# Editing a minibinder against TsaE

The target is TsaE from Dyadobacter, the ATPase subunit of the tRNA threonylcarbamoyltransferase complex. The sequence used here may cover only one domain.

Target sequence: MNEISAIFRFKELSELDSISTELLRIGKDVPVWLFNGNMGAGKTTLIKSICKQLGIKSLVQSPTFALVNEYLSESRQIIYHFDFYRIRHETEALDMGVEEYFDSGNHCFVEWPEKIQSLWPSHYLNLTLNLGDEGERILEVTEIGKHQED

Starting minibinder, 69 residues: MTIDEVLKKIARKYPDIDPKFLRYVKRIVEVNIGKPGGKEKARELVKRMAKKVPEHVGRYVVKEVEKLL

A model of the two together, with the target as the first chain:
């Protein structure tokens, strides 16, 4: 059974840069990252911070009707950023080829992953961002499928 | 018959099939089959997934998976 790989508790968004650096260490061999949490929990802000640490200089924002944005890092890595908030049926994700993105070996940062639960890969980083009772943020990180072989 | 037995049968008939394709078929069935309306959702997703392989392979995949639904 998978176990929590890390827990981060923080109050200020300024702490995200150091957290993002650690996330990249934890998930260095995990292409697909699933970002769970309610609207307003800070998922997109966290993705922006992660992309900053990857050397992405372009504008990072949640995709809208296109479902996916593509970024290029300074090291010429391709990063895909998905937002399935508006999806009505999982066939829309299959039609845009989400499984090919997940299998590409490139980072895939996925917002609202529960909308495509049937299409999750076997190996992914599960990130859950919640707002705590005293205004702090709590980020739980679990690597799923690390030791499974195909 | 289980999903794993169905997938093994498909892989034996079409040994060049991408194993990642089969893993997605498996997950589609397992995530949905126990939910209200899940058999129909699984059927629709498997049919759409089947369009990503040659037609004769896709028809066989849909036929074999239907036995579980």
């Amino acid at each position: 059974m998978n176990e929590i790989s890390a827990i981060f508790r923080f109050k200020e968004l300024s702490e995200l840069d150091s957290i993002s650096t650690e996330l990249l260490r934890i998930g260095k061999d995990v292409p697909v990252w699933l970002f769970n949490g309610n609207m307003g929990a800070g998922k997109t802000t966290l993705i922006k911070s992660i992309c900053k640490q990857l050397g992405i200089k372009s504008l990072v924002q949640s995709p809208t009707f296109a479902l996916v944005n593509e970024y290029l890092s300074e090291s010429r890595q391709i990063i895909y950023h998905f937002d399935f908030y508006r999806i009505r049926h999982e066939t829309e994700a299959l039609d845009m080829g989400v499984e090919e993105y997940f299998d590409s070996g490139n980072h895939c940062f996925v917002e609202w992953p529960e909308k495509i639960q049937s299409l999750w890969p076997s190996h992914y980083l599960n990130l859950t961002l919640n707002l705590g009772d005293e205004g702090e943020r709590i980020l739980e990180v679990t690597e799923i499928g690390k030791h499974q072989e195909d | 018959m289980t999903i794993d037995e169905v997938l093994k049968k498909i892989a034996r008939k079409y040994p060049d099939i991408d194993p990642k394709f089969l893993r997605y078929v498996k997950r589609i069935v397992e995530v949905n089959i126990g939910k209200p309306g899940g058999k129909e959702k699984a059927r629709e997703l498997v049919k759409r997934m089947a369009k990503k392989v040659p037609e004769h392979v896709g028809r066989y995949v849909v036929k074999e998976v239907e036995k579980l639904l």

The target's site has a helical part, including E90, T91, L94, D95, E99 and D103, beside a loop that carries Q117, S118, L119 and W120. It mixes acidic side chains with exposed leucines and backbone groups available for hydrogen bonding. The binder's helix 2 lies along the loop and reaches E99 and D103, while its helix 3 covers the stretch from E90 to E99.

All structures and outcomes here come from a computational model, so they are plausible predictions that no experiment has checked. Each round edits the reference, meaning the best design so far, and is compared with it.

## Round 1: Y24->L

With Y24->L in binder helix 2, the design ranks far worse. The tyrosine lies against the target's E99 and L119, and the leucine variant has no reliable placement. Leucine is still hydrophobic, but it probably cannot replace the reach and flat face of the ring.

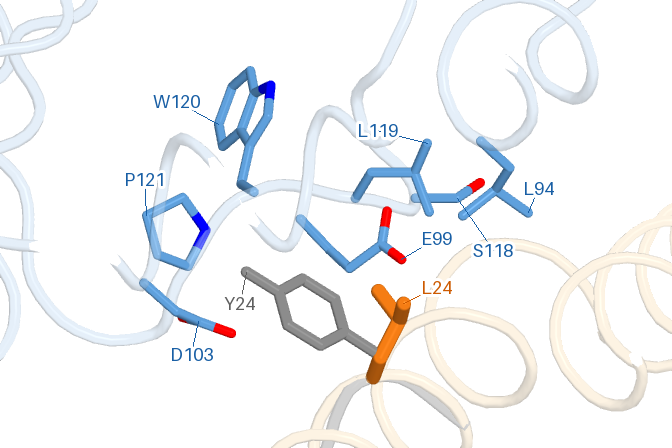
Y24->L laid onto the earlier pose near target E99, D103 and L119, with the old side chain gray, the new one orange and target residues blue. Each close-up shows one of several predicted models, with close polar atoms joined by dashes; the text counts only contacts that most of the models share.

## Round 2: R48->H

R48->H, in helix 3, is expected to hurt badly. The arginine runs along the target's T91 and L94 and forms a salt bridge with D95. With a shorter, mostly neutral histidine, the model cannot settle on a complex, which suggests that this version of the binder depends on the arginine's reach or charge.

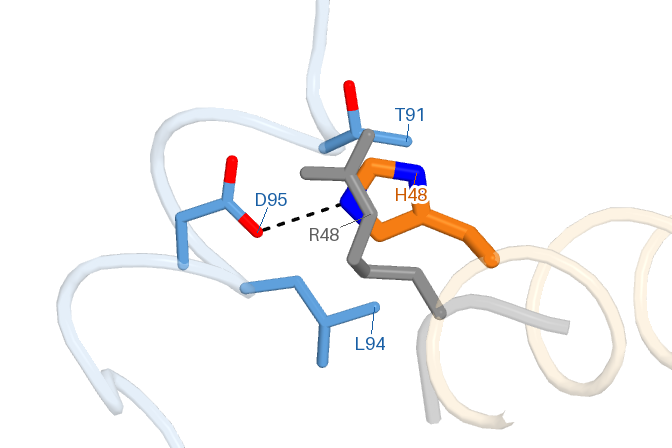
R48->H beside target T91, L94 and D95.

## Round 3: R23->L / N32->H / K35->T

The modelled interface deteriorates sharply under R23->L / N32->H / K35->T. Leucine at binder position 23 gives up the salt bridge to the target's D150, and threonine at loop position 35 loses a faint contact with the target's Q117. H32 keeps the asparagine's hydrogen bond to target S118 and adds one to E90, but the binder's K41 loses its salt bridge with that glutamate. Binder V31 also leaves Q117, while I28 gains contact with S118. The lost charge pairs may outweigh the gains, though no single edit can be blamed.

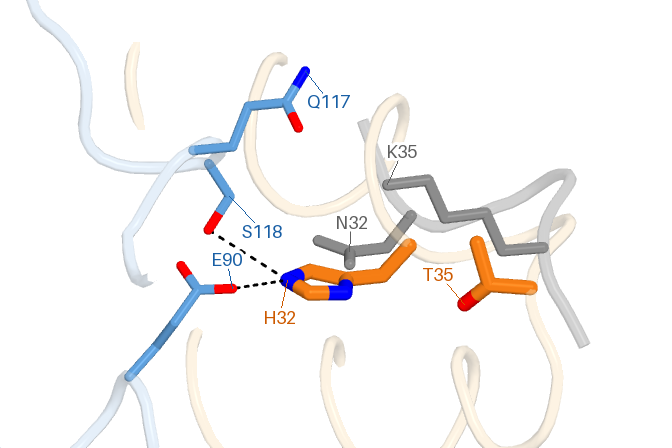
N32->H and K35->T with target E90, Q117 and S118.

## Round 4: K20->F / I28->L / L45->R

K20->F / I28->L / L45->R ranks far below the reference, and the binder's position becomes uncertain. Originally K20 rests against the target's D103, I28 against L119, and L45 against E90 and T91. The edits remove a positive charge beside an acid, reshape a hydrophobic contact and put a long, charged side chain in place of a leucine. Any of these could be costly.

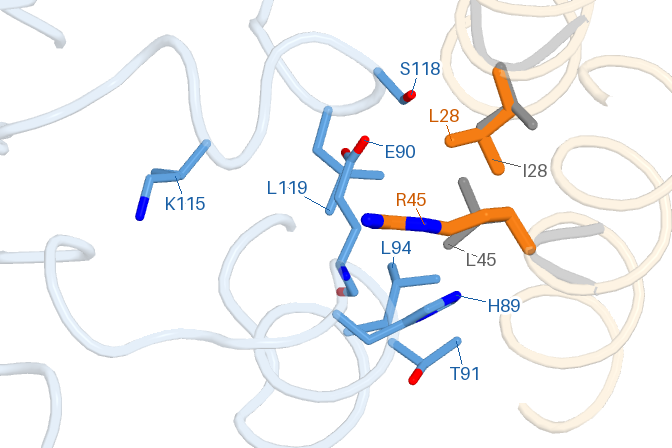
L45->R and I28->L laid onto the earlier pose, near target E90, T91 and L119.

## Round 5: P19->G / K20->R / Y24->T

A large loss is predicted for P19->G / K20->R / Y24->T, all in helix 2. No dependable complex emerges. P19 has no lasting target contact, and arginine preserves K20's charge near the target's D103. Given round 1, a likely culprit is the small threonine replacing the ring that meets target E99 and L119, although glycine could also loosen the helix.

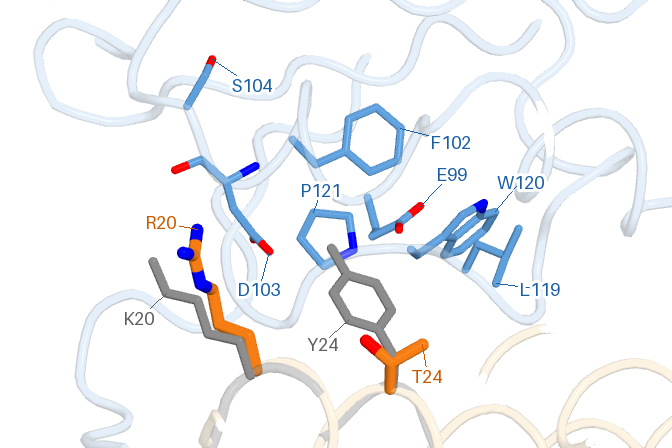
Y24->T and K20->R overlaid on the earlier pose, with target E99, D103 and L119.

## Round 6: R27->I / E44->R / M49->L

R27->I / E44->R / M49->L ranks much worse, with no convincing docked arrangement. In the reference, binder R27 hydrogen bonds to the backbone of target Q117 and lies against S118 and W120. An isoleucine side chain cannot make that bond. The helix 3 edits reverse the charge of E44, next to the target's H89 and T91, and shorten M49, which only grazes L94 and E99. Their separate effects are unknown.

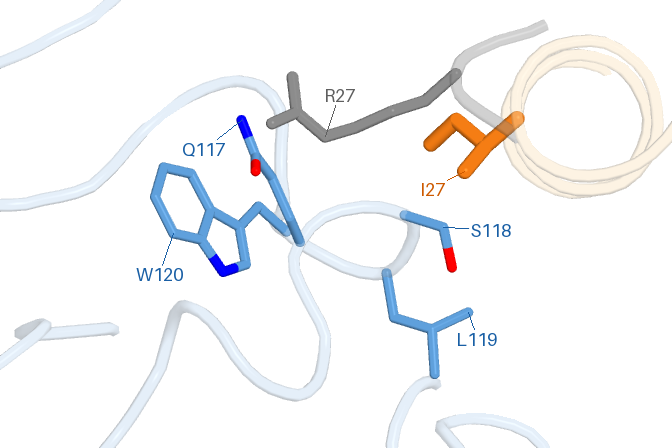
R27->I beside the target loop from Q117 to W120.

## Round 7: R23->E / Y24->L / M49->F

The combination R23->E / Y24->L / M49->F is expected to hurt severely. The model again fails to place the binder with confidence. Y24->L does that much alone, so little can be learned about the other edits, which put an acid where arginine paired with the target's D150 and a bulky ring near its L94 and E99.

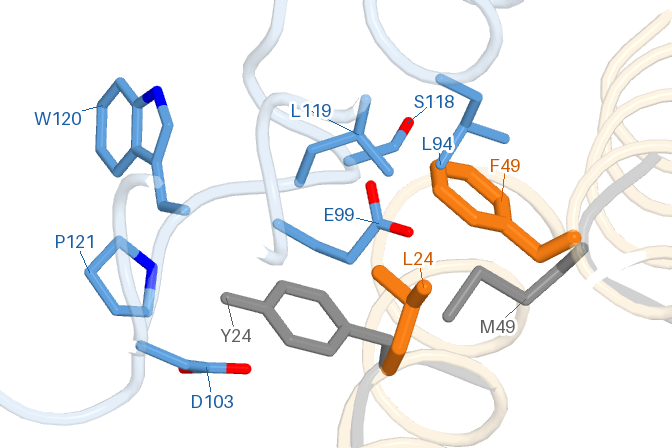
Y24->L and M49->F laid onto the earlier pose, near target L94, E99 and L119.

## Round 8: R23->T

R23->T alone makes the modelled interface deteriorate greatly. The reference's salt bridge reaches D150, the last residue of the target sequence, and without it this variant has no well-defined pose. Threonine is short and sits poorly in helices, so it may surrender that contact while offering nothing in exchange.

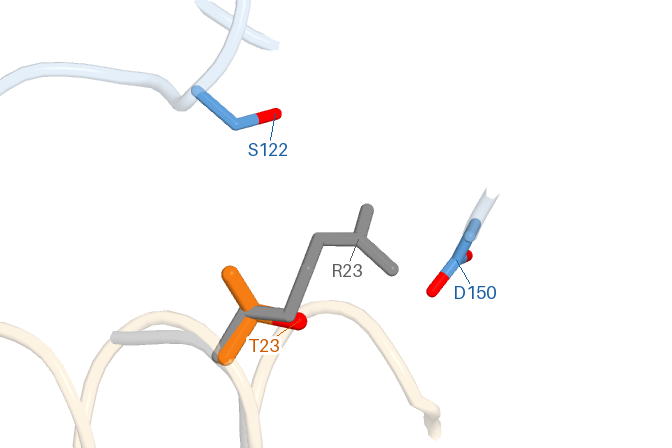
R23->T overlaid on the earlier pose, with target S122 and D150.

## Round 9: R27->N

R27->N ranks about level with the reference, which stays in place. The arginine's hydrogen bond to the target's Q117 backbone and its packing against S118 and W120 give way to a hydrogen bond from asparagine to the S118 backbone. A small, neutral amide can apparently serve this loop about as well as a long, charged side chain.

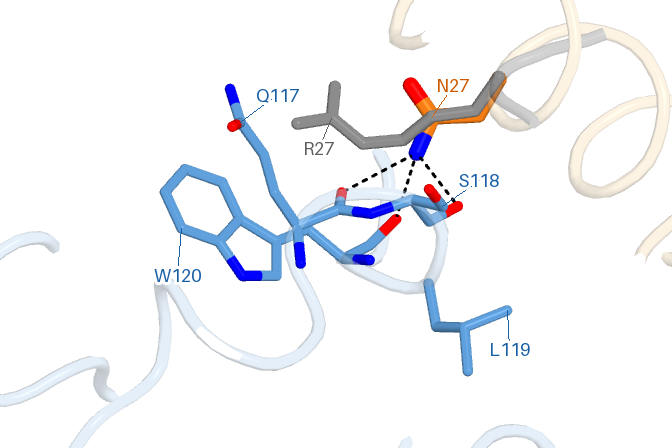
R27->N facing target Q117, S118, L119 and W120.

## Round 10: Y24->F

The design ranks worse with Y24->F. Phenylalanine keeps the contacts with the target's E99 and L119, so the contacts do not explain the drop. The ring seems to preserve the pose where leucine could not, while the missing hydroxyl may matter in these acidic surroundings.

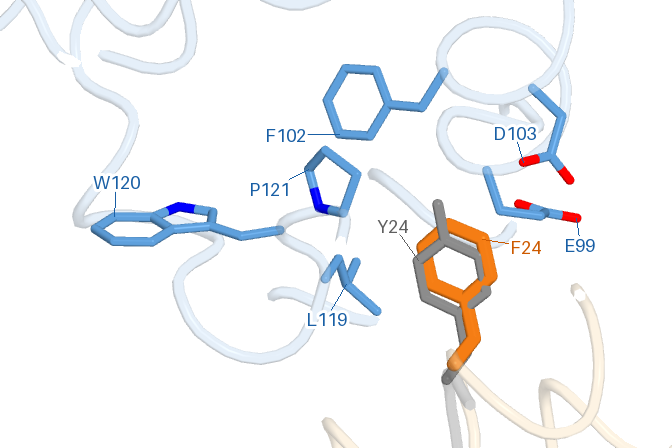
Y24->F among target E99, D103, L119 and P121.

## Round 11: K20->Q

K20->Q is expected to hurt a great deal. The lysine sits against the target's D103, and the glutamine variant finds no trustworthy pose. Glutamine is also long and polar but has no charge, which suggests that attraction to this acidic patch helps position helix 2.

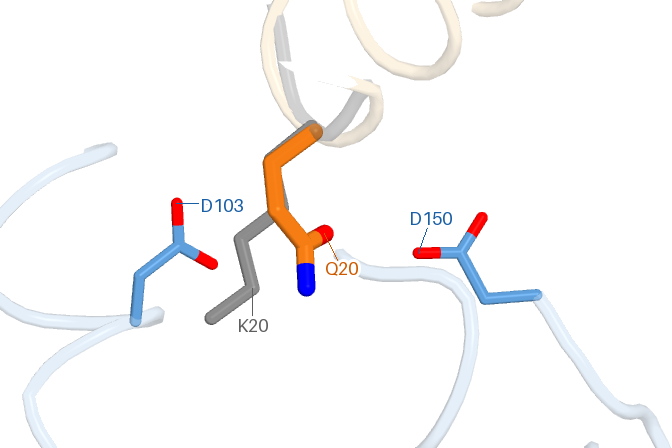
K20->Q laid onto the earlier pose, with target D103 and D150.

## Round 12: R23->E / V31->Y / L45->W

Under R23->E / V31->Y / L45->W, the ranking falls steeply and the complex is left unresolved. Binder V31 fits against the target's Q117 and S118, and L45 against E90 and T91. Large aromatic replacements could crowd both spots, while glutamate at position 23 could repel the target's D150. The round does not separate these possibilities.

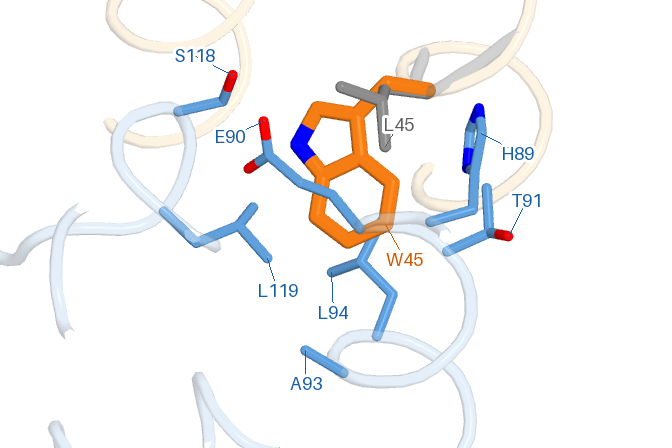
L45->W overlaid on the earlier pose, near target E90, T91 and L94.

## Round 13: L45->A / R48->Q / K52->L

L45->A / R48->Q / K52->L, all in helix 3, ranks far worse. The model offers no credible placement. Alanine removes most of the side chain that meets the target's E90 and T91. Glutamine cannot form R48's salt bridge with target D95, and leucine can make neither K52's salt bridge with target E99 nor its hydrogen bond to the L94 backbone. Together the edits probably strip too much from this helix.

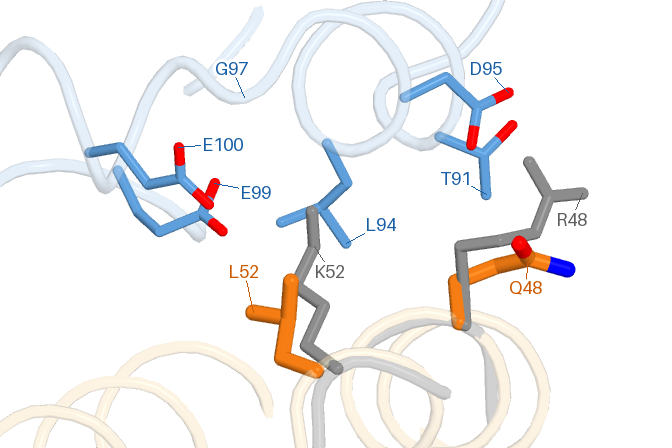
K52->L and R48->Q laid onto the earlier pose, with target L94, D95 and E99.

## Round 14: R23->H

With R23->H, the modelled interface improves, and this design becomes the reference. The salt bridge to the target's D150 disappears. Instead, histidine hydrogen bonds to the backbone of target W120 and S122 and nestles against P121 and S122. The neighbouring binder residue Y24 gains contact with P121 too.

A compact ring with polar nitrogens appears to suit this loop, and may be a better anchor than a charge pair at a potentially mobile chain end. Threonine, leucine and glutamate all lack such a ring.

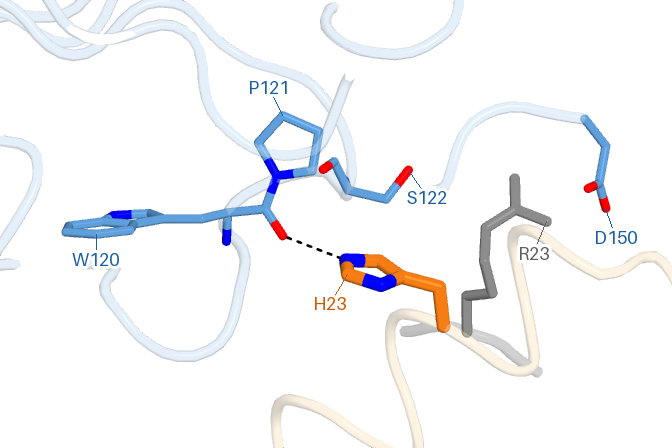
R23->H with target W120, P121, S122 and D150.

## Round 15: D18->K / R27->N / R48->H

Added to the H23 design, D18->K / R27->N / R48->H is expected to help, and all three edits carry forward. Binder N27 hydrogen bonds to the backbone of both Q117 and S118 on the target. H48 stays against target T91, lets go of L94, and replaces the salt bridge to D95 with a hydrogen bond. Elsewhere, binder K20 forms a salt bridge with target D103, Y24 also reaches D103, and I28 gains S118.

Position 18, in a binder loop, has no steady contact before or after, though lysine may complement the acidic site from a distance. On the starting design, R27->N was neutral and R48->H very damaging, so context evidently matters. A better anchored helix 2 may make H48 tolerable, but no single edit can take the credit.

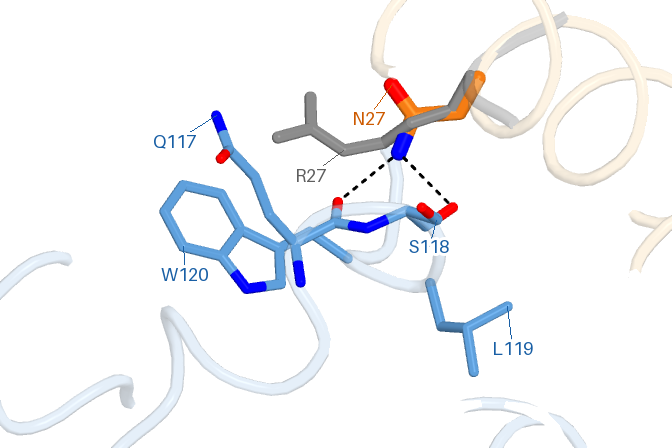
R27->N along the target loop at Q117, S118, L119 and W120.

## Round 16: N27->K

N27->K ranks worse than the new reference. Lysine touches the target's S118 but loses the backbone hydrogen bonds to Q117 and S118. Binder Y24, I28 and M49 also lose packing against target D103, S118 and L94, respectively. Since arginine and asparagine both bond to this backbone, that ability seems to count for more than positive charge.

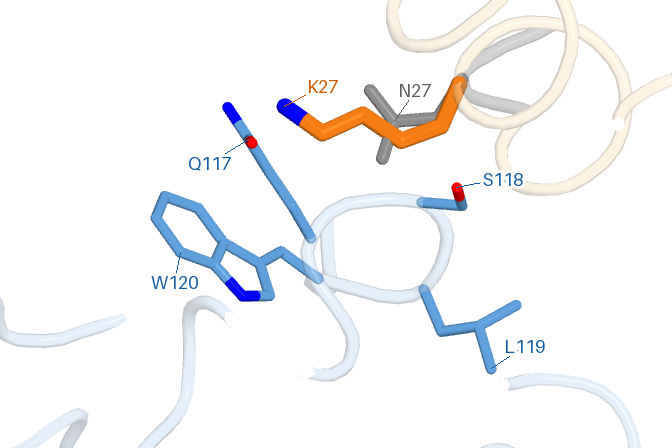
N27->K beside target Q117, S118, L119 and W120.

## Round 17: E44->A

E44->A leaves the ranking essentially unchanged, and the reference keeps E44. The glutamate lies against the target's T91, which alanine only brushes. This helix 3 contact appears to contribute little.

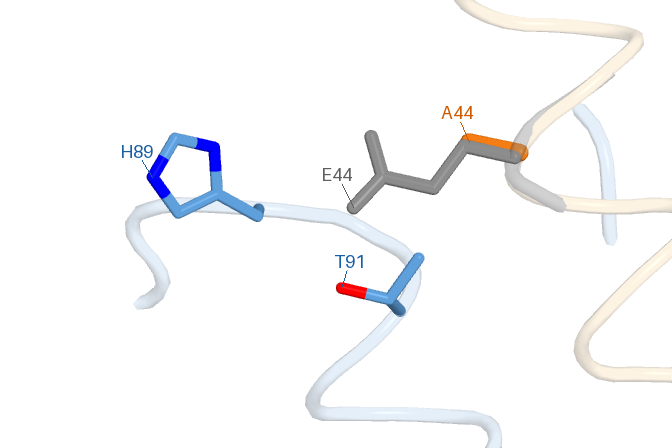
E44->A near target H89 and T91.

## Round 18: N32->A / E44->D / K52->P

The modelled interface deteriorates heavily with N32->A / E44->D / K52->P. None of the new residues holds a target contact. Gone are N32's hydrogen bond to target S118, E44's contact with T91, and K52's bonds to E99 and the L94 backbone. Binder H23 also loses target P121 and Y24 loses its hydrogen bond and packing with D103, although N27 gains packing against S118. Round 17 makes position 44 an unlikely cause. Proline is a stronger suspect, since it can disrupt helix 3, but its effect is not isolated.

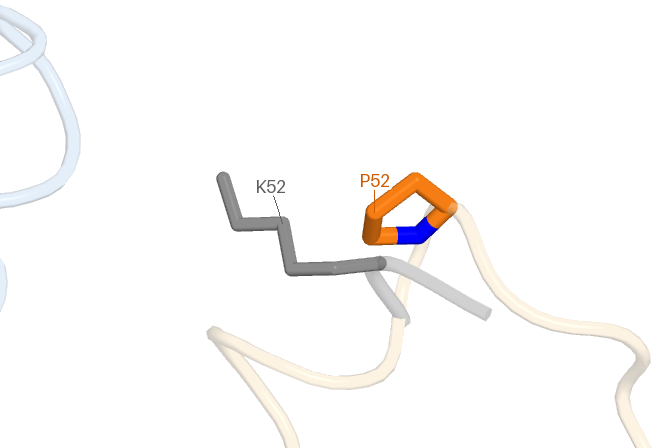
K52->P with the old binder laid onto the new pose, where no target residue is close enough to be drawn.

## Round 19: Y24->M / V31->Q / K41->N

Y24->M / V31->Q / K41->N ranks far worse, and the binder moves to a different pose. The edits remove Y24 from its place among the target's E99, D103, L119 and P121, V31 from Q117 and S118, and K41 from its salt bridge with E90. Now M24 meets the target's V68, Q31 its L59, and N41 its L72 and R76. These contacts probably reflect a binder that has lost its original anchors, and the reference is retained.

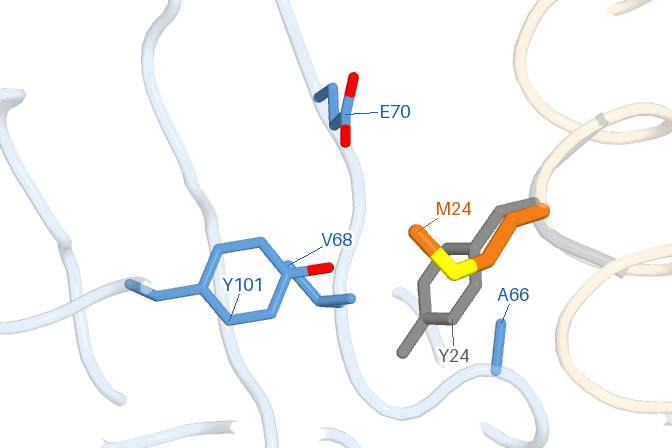
Y24->M with the old binder laid onto the new pose, near target A66, V68, E70 and Y101.

## The final design

The best design comes from round 15. It carries D18->K / R23->H / R27->N / R48->H, ranks far better than the start and has a confidently predicted interface.

Final sequence: MTIDEVLKKIARKYPDIKPKFLHYVKNIVEVNIGKPGGKEKARELVKHMAKKVPEHVGRYVVKEVEKLL

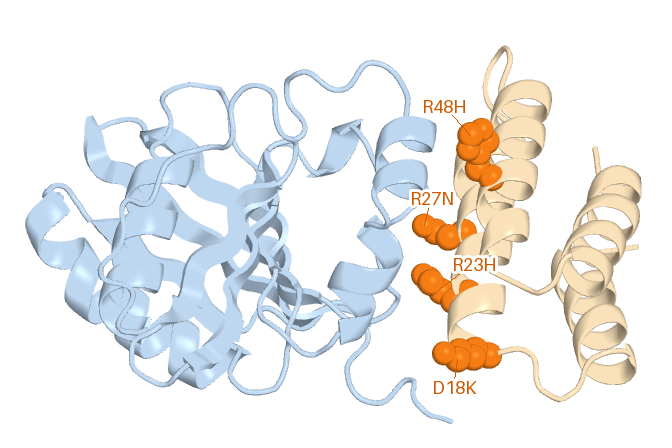
The whole final complex, with the target pale blue, the binder pale orange and the side chains that differ from the start as orange spheres.

## What this target wants from a binder

On binder helix 2, the predictions favor a positive charge at position 20 for the target's D103, and tyrosine at 24, which lies against E99, L119 and P121 and hydrogen bonds to D103. The target's loop is best served by side chains that bond to its backbone: histidine at 23 for W120 and S122, and asparagine at 27 for Q117 and S118. Binder I28, V31 and N32 complete this face.

On helix 3, the favored design pairs K41 and K52 with the target's E90 and E99, with L45 against E90 and T91, and M49 against L94. Position 48 has a polar partner for target D95, either arginine or, in the final context, histidine. Position 44 tolerates alanine.

The predictions argue against replacing Y24, neutralizing K20, or using threonine at 23 or lysine at 27. Large aromatics at 31 and 45, proline at 52 and wholesale removal of helix 3's positive charges also look unfavorable, though that evidence comes only from combined edits.